# Editing a nanobody against a Xanthomonadaceae DUF5076 protein

The target was a DUF5076 domain-containing protein from Xanthomonadaceae: MKPLVIPPAAQRDESARQLISAWAAEKGLHCTLNIGMWHNSGRDEPASWGILLSDLARHAANALQEEYGLDSGDTLARIRQAFDMELADPTSDTTGAFNHGHS

The starting binder was a nanobody (VHH): QVQLQESGGGLVQPGGSLTLSCAASGYTKSINVMGWFRQAPGKENEGVAAIIPKIGSTTYADSVKGRFTISRDNAKDTVYLRMNSLKPEDTAIYYCASVLFLRRFSPDWDYWGQGTQVTVSS

Computed backbone of the complex, before any changes:
């Protein structure tokens, strides 16, 4: 089992928190999510997850530009289109677990 | 960098209404979230309401849903907490707090006001 490398910034920051662990496993996407962290601090957690997902899309677009030279603006547009279509008509169920303030 | 100033606290009878204001100053373009906390004597600080000013989304503690409304005036860098149907258990010092854009994924609140007293007593 080979998890992805912990990012250098997360290794340096002793207060770093993992927000998502996502695995392609057993014919599906299996996730552990740090649920409740924002809610328990008086924040709007659904909105915070939405903002995080937007930042992840930008991270993916940047990585694809760096690795394959894909235009990041076009890449982001294609990511958004697929995201909206899947939310409107999902092709699979979600699976996974969540973490109540544990990390 | 950011200063928060609450106002509008006071004494009110049960069933009454009060509106708190929180004016932000300083480096206000960096603010991602604003909200209200309260601390009653002998109790822990608790979140009351929060707003993301850019998009207008709000959240409330269960104990105040339907009675309190948080709102914003982005031109004035001010948020408001309209408190209706006040109860004795709403008596507390109310604090305004903010979260910086660069720290929006942290659960921490970065800046705090000095607090304003709300007392609900017959």

The target site combined helical residues (Met37, Trp38, Ser41, Ala47, Ser48, Ile51, Leu52, Asp55, Arg58) with loop residues (Asp13, Ser15, Arg17, Leu19, Gly42, Arg43, Asp44), offering a hydrophobic patch amid charged side chains. The starting nanobody met it through CDR3 and part of CDR2. Numbering is sequential along each chain and follows no antibody scheme.

All structures and effects on binding described here were computed, and none was measured. Each variant was built on the baseline, meaning the best design up to that point.

## 1. Ser57Gly and Thr58Leu

Ser57Gly with Thr58Leu, both in CDR2, ranked far lower than the starting design. Ser57 had hydrogen-bonded to target Asp44, which Thr58 only grazed. Glycine has no hydroxyl to make that bond, a plausible cost, but the variant could not be placed reliably on the target, so its contacts were unknown.

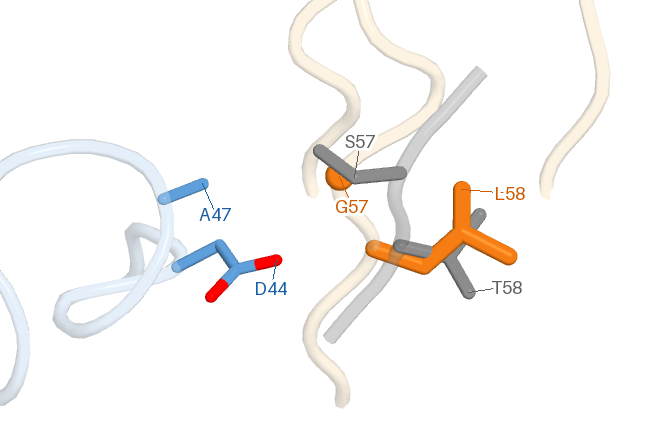
Ser57Gly and Thr58Leu near target Asp44 and Ala47, with old side chains in gray, new ones in orange and target residues in blue. Each close-up shows one of several predicted models, with close polar atoms joined by dashes; some don't hold up in repeat predictions, and the text doesn't count them.

## 2. Ser57Leu and Pro107Glu

Ser57Leu with Pro107Glu was predicted to impair binding severely. Leucine removed the hydroxyl that bonded to target Asp44, while glutamate replaced a CDR3 proline resting against target Arg17 and Met37. No dependable pose emerged, and either the missing hydroxyl or a looser CDR3 could have been responsible.

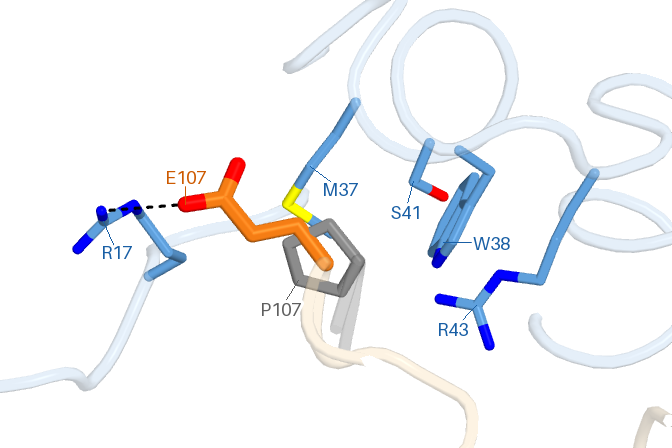
Pro107Glu among target Arg17, Met37, Trp38, Ser41 and Arg43.

## 3. Val33Ile and Phe105Thr

The variant with Val33Ile in CDR1 and Phe105Thr in CDR3 ranked far lower. Val33 had only brushed target Arg43, whereas Phe105 lay against target Trp38, Ile51, Leu52 and Asp55. A small, polar threonine probably could not cover that largely hydrophobic patch, although the new pose was too uncertain to check.

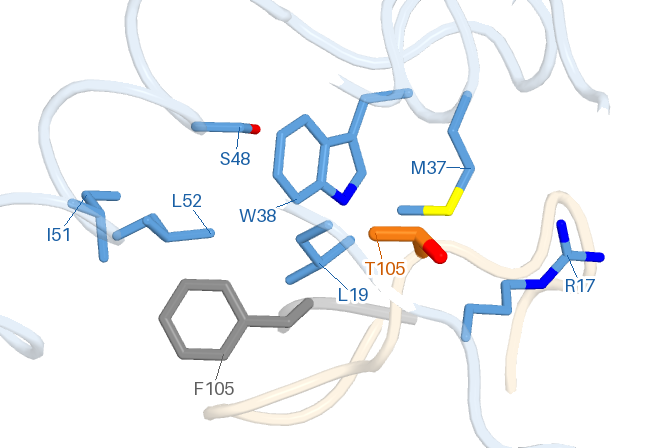
Phe105Thr laid onto the earlier design's pose, with target residues including Trp38, Ile51 and Leu52.

## 4. Ser57Gln and Arg103Lys

A large loss in predicted binding followed Ser57Gln with Arg103Lys. Glutamine can donate a hydrogen bond, but may have been too long to meet target Asp44 as serine had. The CDR3 edit preserved the charge of a residue that scarcely reached target Arg43. Without a trustworthy pose, the cause remained open.

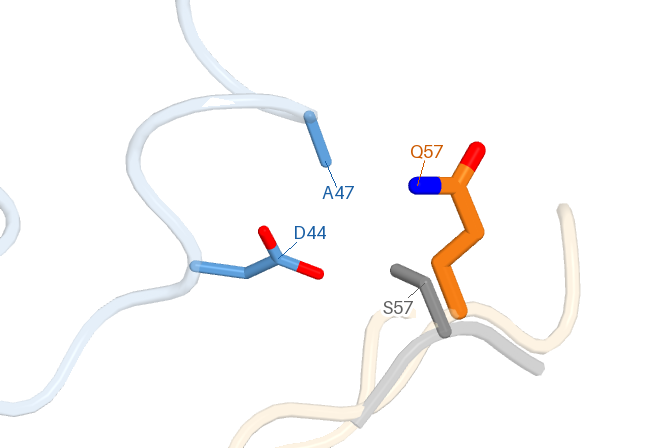
Ser57Gln beside target Asp44 and Ala47.

## 5. Val99Leu and Phe105Tyr

Val99Leu and Phe105Tyr, both in CDR3, ranked far below the baseline and gave no reliable pose. Val99 had rested on target Arg43, where a larger leucine may have been crowded. Tyrosine kept the ring of Phe105 but added a hydroxyl, which could be costly to bury near target Trp38 and Leu52.

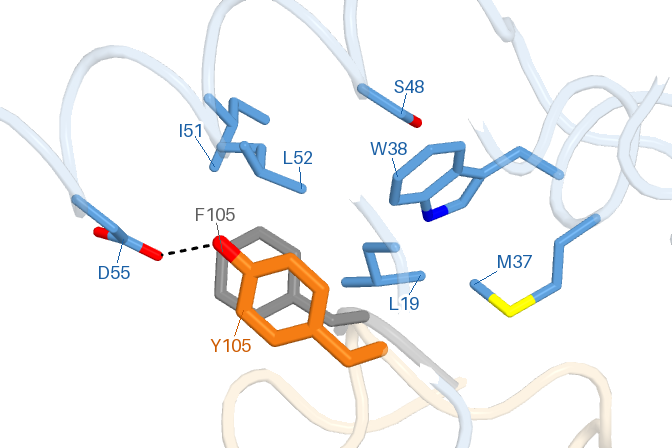
Phe105Tyr with target residues including Leu19, Trp38, Ile51, Leu52 and Asp55.

## 6. Pro107Tyr and Trp109Arg

Together, Pro107Tyr and Trp109Arg were predicted to impair binding greatly. In CDR3, Trp109 had hydrogen-bonded to the backbone of target Ser41 and lain against target Arg43. Arginine there risked charge repulsion, while tyrosine put bulk where proline had fitted against target Arg17 and Met37. The variant's placement was unresolved, and the starting design remained the baseline.

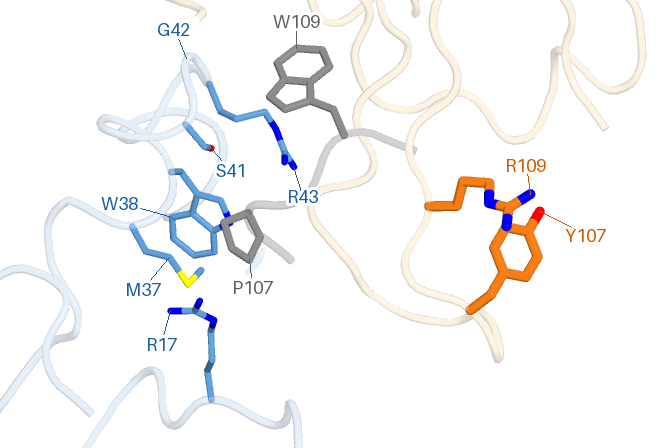
Pro107Tyr and Trp109Arg laid onto the earlier design's pose, near target Arg17, Met37, Ser41 and Arg43.

## 7. Val33Thr and Ser106Phe

Val33Thr with Ser106Phe ranked higher, and both edits were carried forward. Phe106 kept serine's backbone hydrogen bond to target Arg43 and added packing against target Ser15. Thr33, like valine, only skimmed Arg43, and binder Thr59 lost its packing on that arginine. The extra surface covered by the ring seemed the likelier benefit, though it was not tested alone.

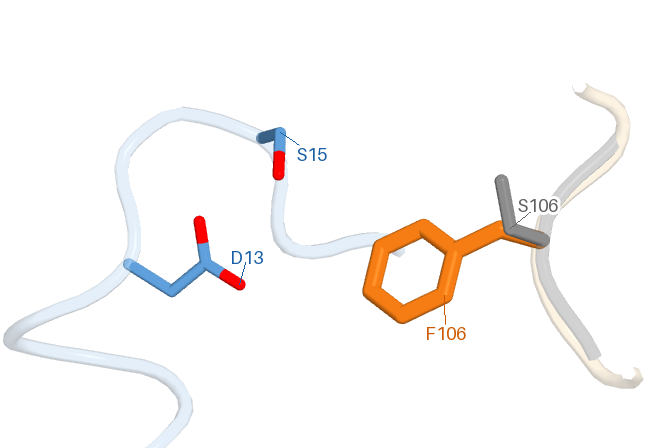
Ser106Phe beside target Asp13 and Ser15.

## 8. Pro53Leu and Asp108Glu

Pro53Leu in CDR2 with Asp108Glu in CDR3 was predicted to improve binding, and the variant became the baseline. Asp108 had made only glancing contact with target Arg43, whereas Glu108 formed a salt bridge with target Arg17. Its extra methylene probably gave the carboxylate the necessary reach. Binder position 53 had no consistent contact before or after, but an indirect contribution was possible.

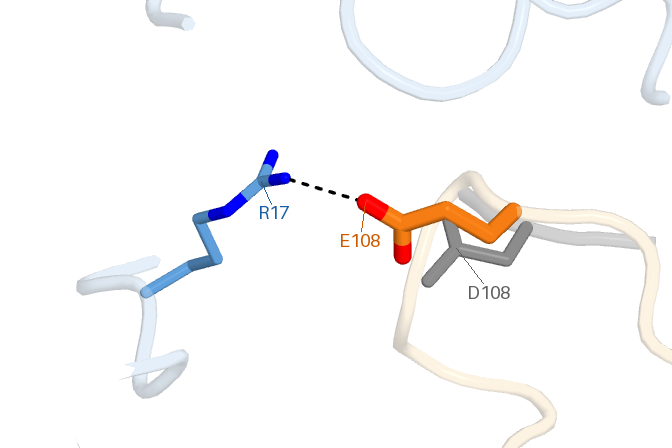
Asp108Glu with target Arg17.

## 9. Asn32Phe and Phe101Leu

With Asn32Phe in CDR1 and Phe101Leu in CDR3, the design ranked higher, so both were kept. Asn32 had hardly reached target Arg43, while Phe32 settled against target Ile51, a suitable nonpolar partner for an aromatic ring. Neither residue at binder position 101 touched the target steadily, so the contacts could not explain any share it had in the gain.

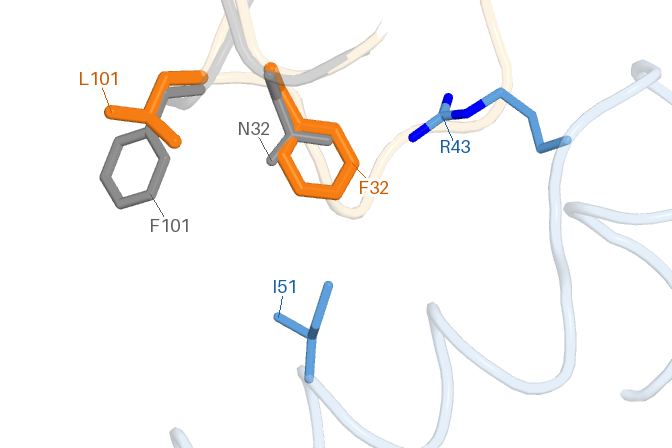
Asn32Phe and Phe101Leu with target Arg43 and Ile51.

## 10. Phe105Pro and Pro107Ala

Phe105Pro with Pro107Ala ranked far lower than the new baseline. The edits removed both the aromatic ring on the target's hydrophobic patch and the proline against target Arg17 and Met37. Moving a proline within CDR3 may also have distorted the loop, but there was no credible pose to inspect.

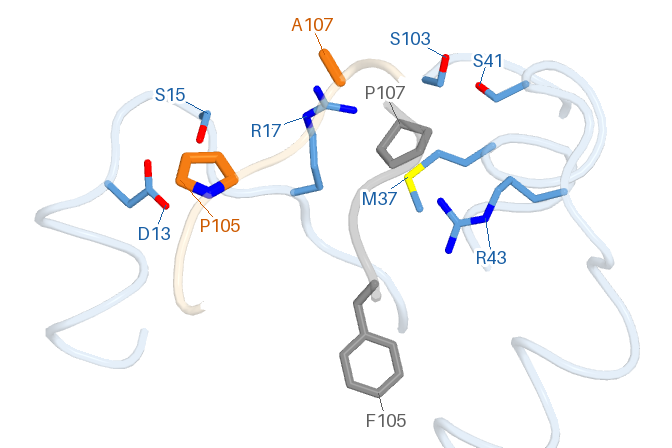
Phe105Pro and Pro107Ala laid onto the earlier design's pose, with target residues including Arg17, Met37, Ser41 and Arg43.

## 11. Phe105Leu and Pro107Ile

Predicted binding fell sharply with Phe105Leu and Pro107Ile. Leu105 still met target Trp38, Ile51 and Leu52, trading Asp55 for Ser48, and Ile107 retained proline's partners. Binder Arg104 gained packing on target Ile51, while Phe106 lost target Ser15. So much survived that the contacts explained the drop poorly. Side-chain shape and loop rigidity may have mattered beyond hydrophobicity.

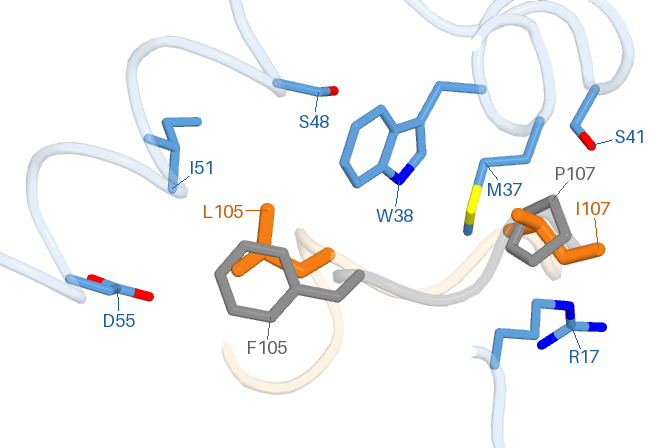
Phe105Leu and Pro107Ile with target residues including Arg17, Met37, Trp38, Ser48 and Asp55.

## 12. Phe32Asn and Phe106Ser

Phe32Asn and Phe106Ser, both returns to starting residues, ranked far lower. Asn32 gave up the packing on target Ile51. Ser106 kept the backbone bond to target Arg43 but lost the ring's contacts, which by then included target Arg17 as well as Ser15. Binder Pro107 regained a backbone bond to target Ser41, evidently too little to compensate. This suggested that at least one of these phenylalanines had contributed to the earlier gains.

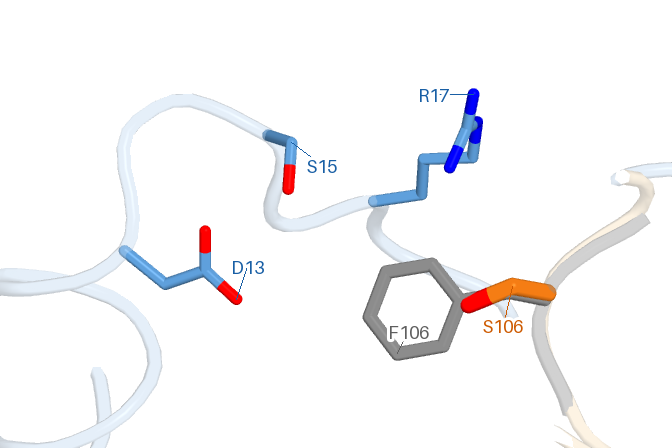
Phe106Ser beside target Asp13, Ser15 and Arg17.

## 13. Ile52Gly and Trp109Phe

The binder edits Ile52Gly and Trp109Phe were predicted to impair binding heavily. Glycine erased light CDR2 contacts with target Asp44, Ala47 and Ile51. Phe109 still lay against target Arg43 but lacked the indole NH to bond with the backbone of target Ser41. Binder Phe105 also lost its packing on target Trp38, while Thr59 gained a bond to the backbone of target Gly42, suggesting that the interface had shifted.

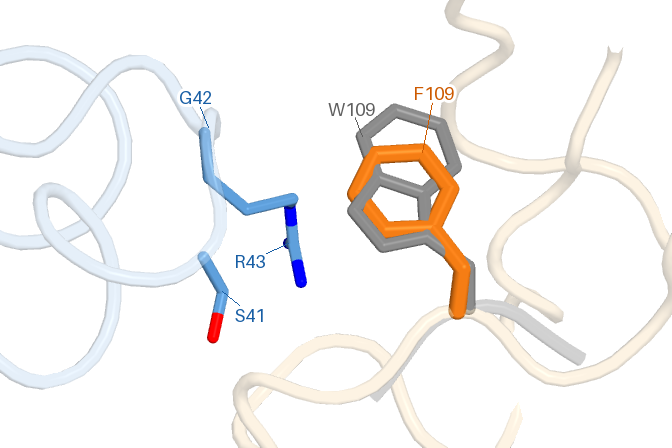
Trp109Phe with target Ser41, Gly42 and Arg43.

## 14. Ile52Leu and Phe105Ile

Combining Ile52Leu with Phe105Ile made the binder rank lower. Its Leu52 remained a marginal contact. Ile105 kept the backbone bond to target Trp38 and the packing on target Trp38 and Leu52, but no longer reached Ile51 or Asp55. Binder Arg104 picked up target Ile51, and Phe106 lost target Ser15. The smaller, branched side chain at 105 probably filled the patch less completely.

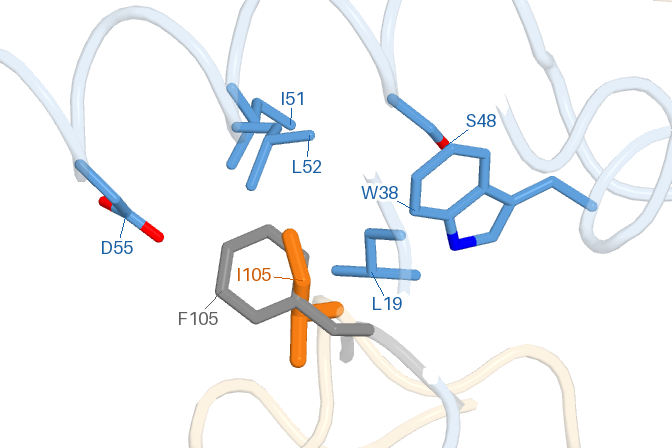
Phe105Ile among target Leu19, Trp38, Ser48, Ile51, Leu52 and Asp55.

## 15. Phe106Ser and Trp109Phe

Phe106Ser with Trp109Phe landed far below the baseline. Both positions held on to target Arg43, but Ser106 lost the packing on target Ser15 and Arg17, and Phe109 lost the bond to target Ser41. Contact with Arg43 was apparently not enough, though the cost could not be divided between the edits.

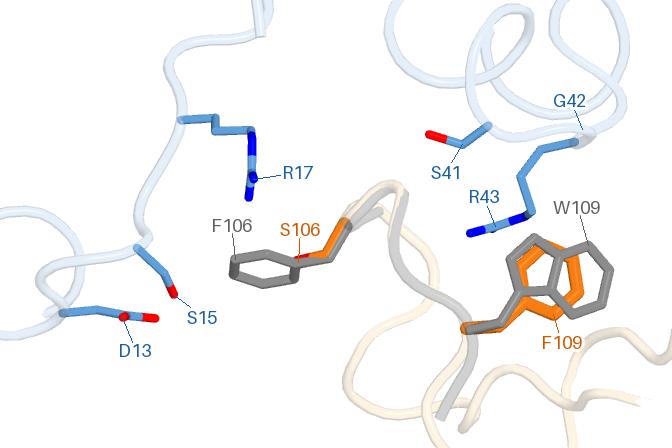
Phe106Ser and Trp109Phe with target residues including Ser15, Arg17, Ser41 and Arg43.

## 16. Phe105Ile and Glu108Ile

Pairing Phe105Ile with Glu108Ile was predicted to impair binding severely. The contact changes at binder positions 104 to 106 repeated those of variant 14, and uncharged Ile108 also lost the salt bridge to target Arg17. The steeper fall was consistent with a useful salt bridge, although the two variants also differed at binder position 52.

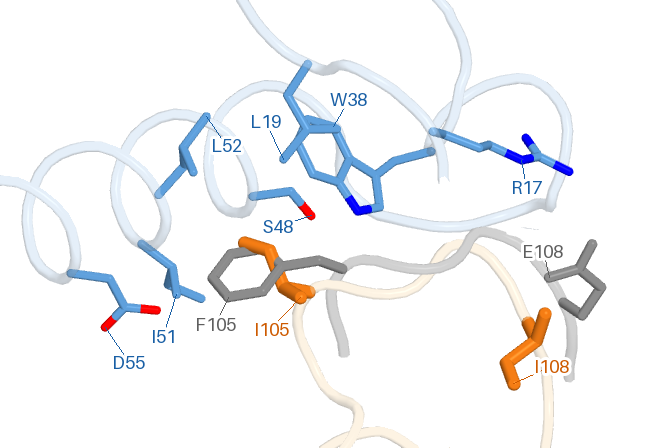
Phe105Ile and Glu108Ile with target residues including Arg17, Trp38, Ile51 and Asp55.

## 17. Ile52Leu and Pro107Thr

The binder carrying Ile52Leu and Pro107Thr ranked far lower. This time its Leu52 packed against target Asp44, a poor chemical match for a nonpolar side chain. Thr107 kept target Met37 but lost Arg17, and neighbouring Phe106 lost target Ser15 while gaining a backbone bond to target Trp38. Removing proline's constraint may have let CDR3 settle less favorably.

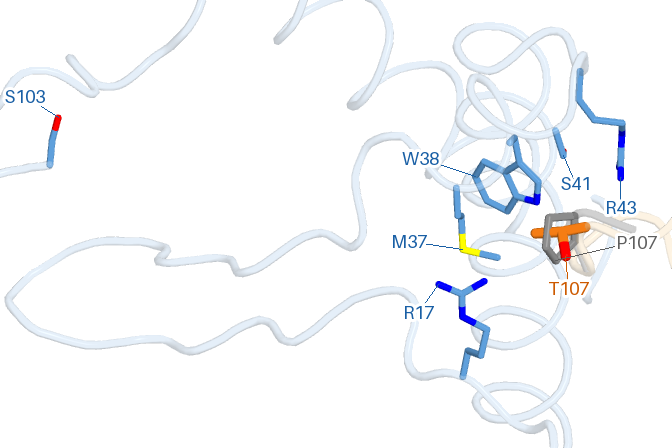
Pro107Thr with target residues including Arg17, Met37, Trp38 and Ser41.

## 18. Phe106Leu and Glu108Val

Phe106Leu with Glu108Val was predicted to impair binding, leaving the baseline unchanged. Leu106 kept the backbone bond to target Arg43 but lost the packing on target Ser15 and Arg17. Val108 gave up the salt bridge to Arg17 and made a backbone bond to Arg43, which may have softened the loss.

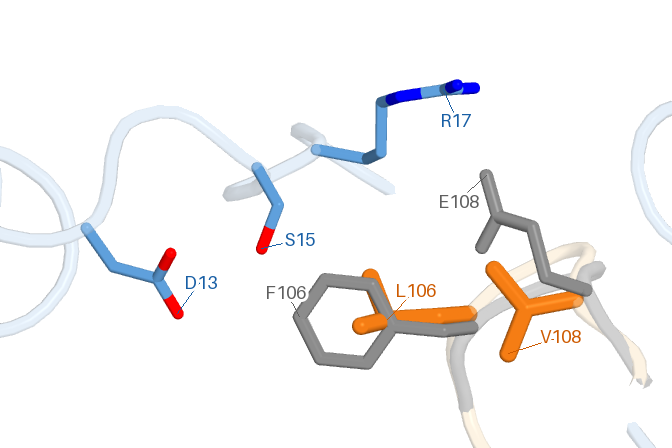
Phe106Leu and Glu108Val beside target Asp13, Ser15 and Arg17.

## The final design and what the predictions favored

Variant 9 was the best overall and ranked far higher than the start. It carried Asn32Phe, Val33Thr, Pro53Leu, Phe101Leu, Ser106Phe and Asp108Glu.

Its sequence was: QVQLQESGGGLVQPGGSLTLSCAASGYTKSIFTMGWFRQAPGKENEGVAAIILKIGSTTYADSVKGRFTISRDNAKDTVYLRMNSLKPEDTAIYYCASVLLLRRFFPEWDYWGQGTQVTVSS

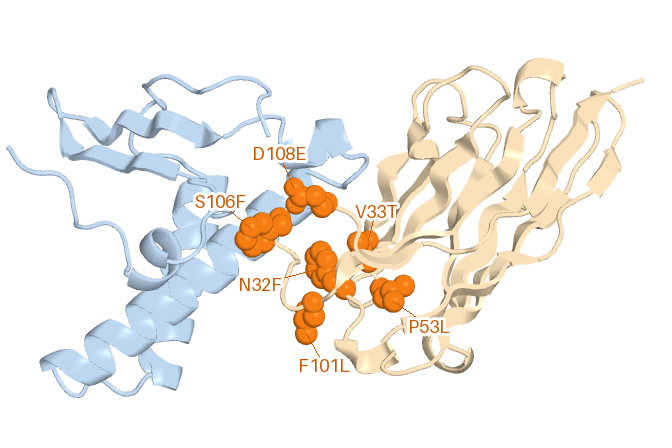
The whole final complex, with the target in pale blue, the binder in pale orange and side chains that differ from the start as orange spheres.

The predictions favored an interface carried by CDR3, although paired edits left each individual preference an inference. They favored phenylalanine at binder position 105 against target Trp38, Ile51 and Leu52, and another at 106 against target Ser15 and Arg17. Next came a rigid proline at 107 beside target Met37, a glutamate at 108 long enough to reach target Arg17, and a tryptophan at 109 that could both cover target Arg43 and bond to the Ser41 backbone.

Outside CDR3, they favored an aromatic residue at binder position 32 against target Ile51 and a small hydroxyl side chain at 57 for target Asp44. Binder Thr59 and Val99 supplied packing on target Arg43. Binder Arg104 formed a salt bridge with target Asp55 despite lying near target Arg58, but like Thr59 it was never varied.

The changes to avoid, by these predictions, were shrinking the contacting aromatic rings, replacing binder Pro107 or Ser57, and removing the charge at 108. Even Phe105Tyr and Trp109Phe appeared only in variants that ranked far lower, suggesting that this site rewarded exact shape and well-placed hydrogen bonds more than general chemical similarity.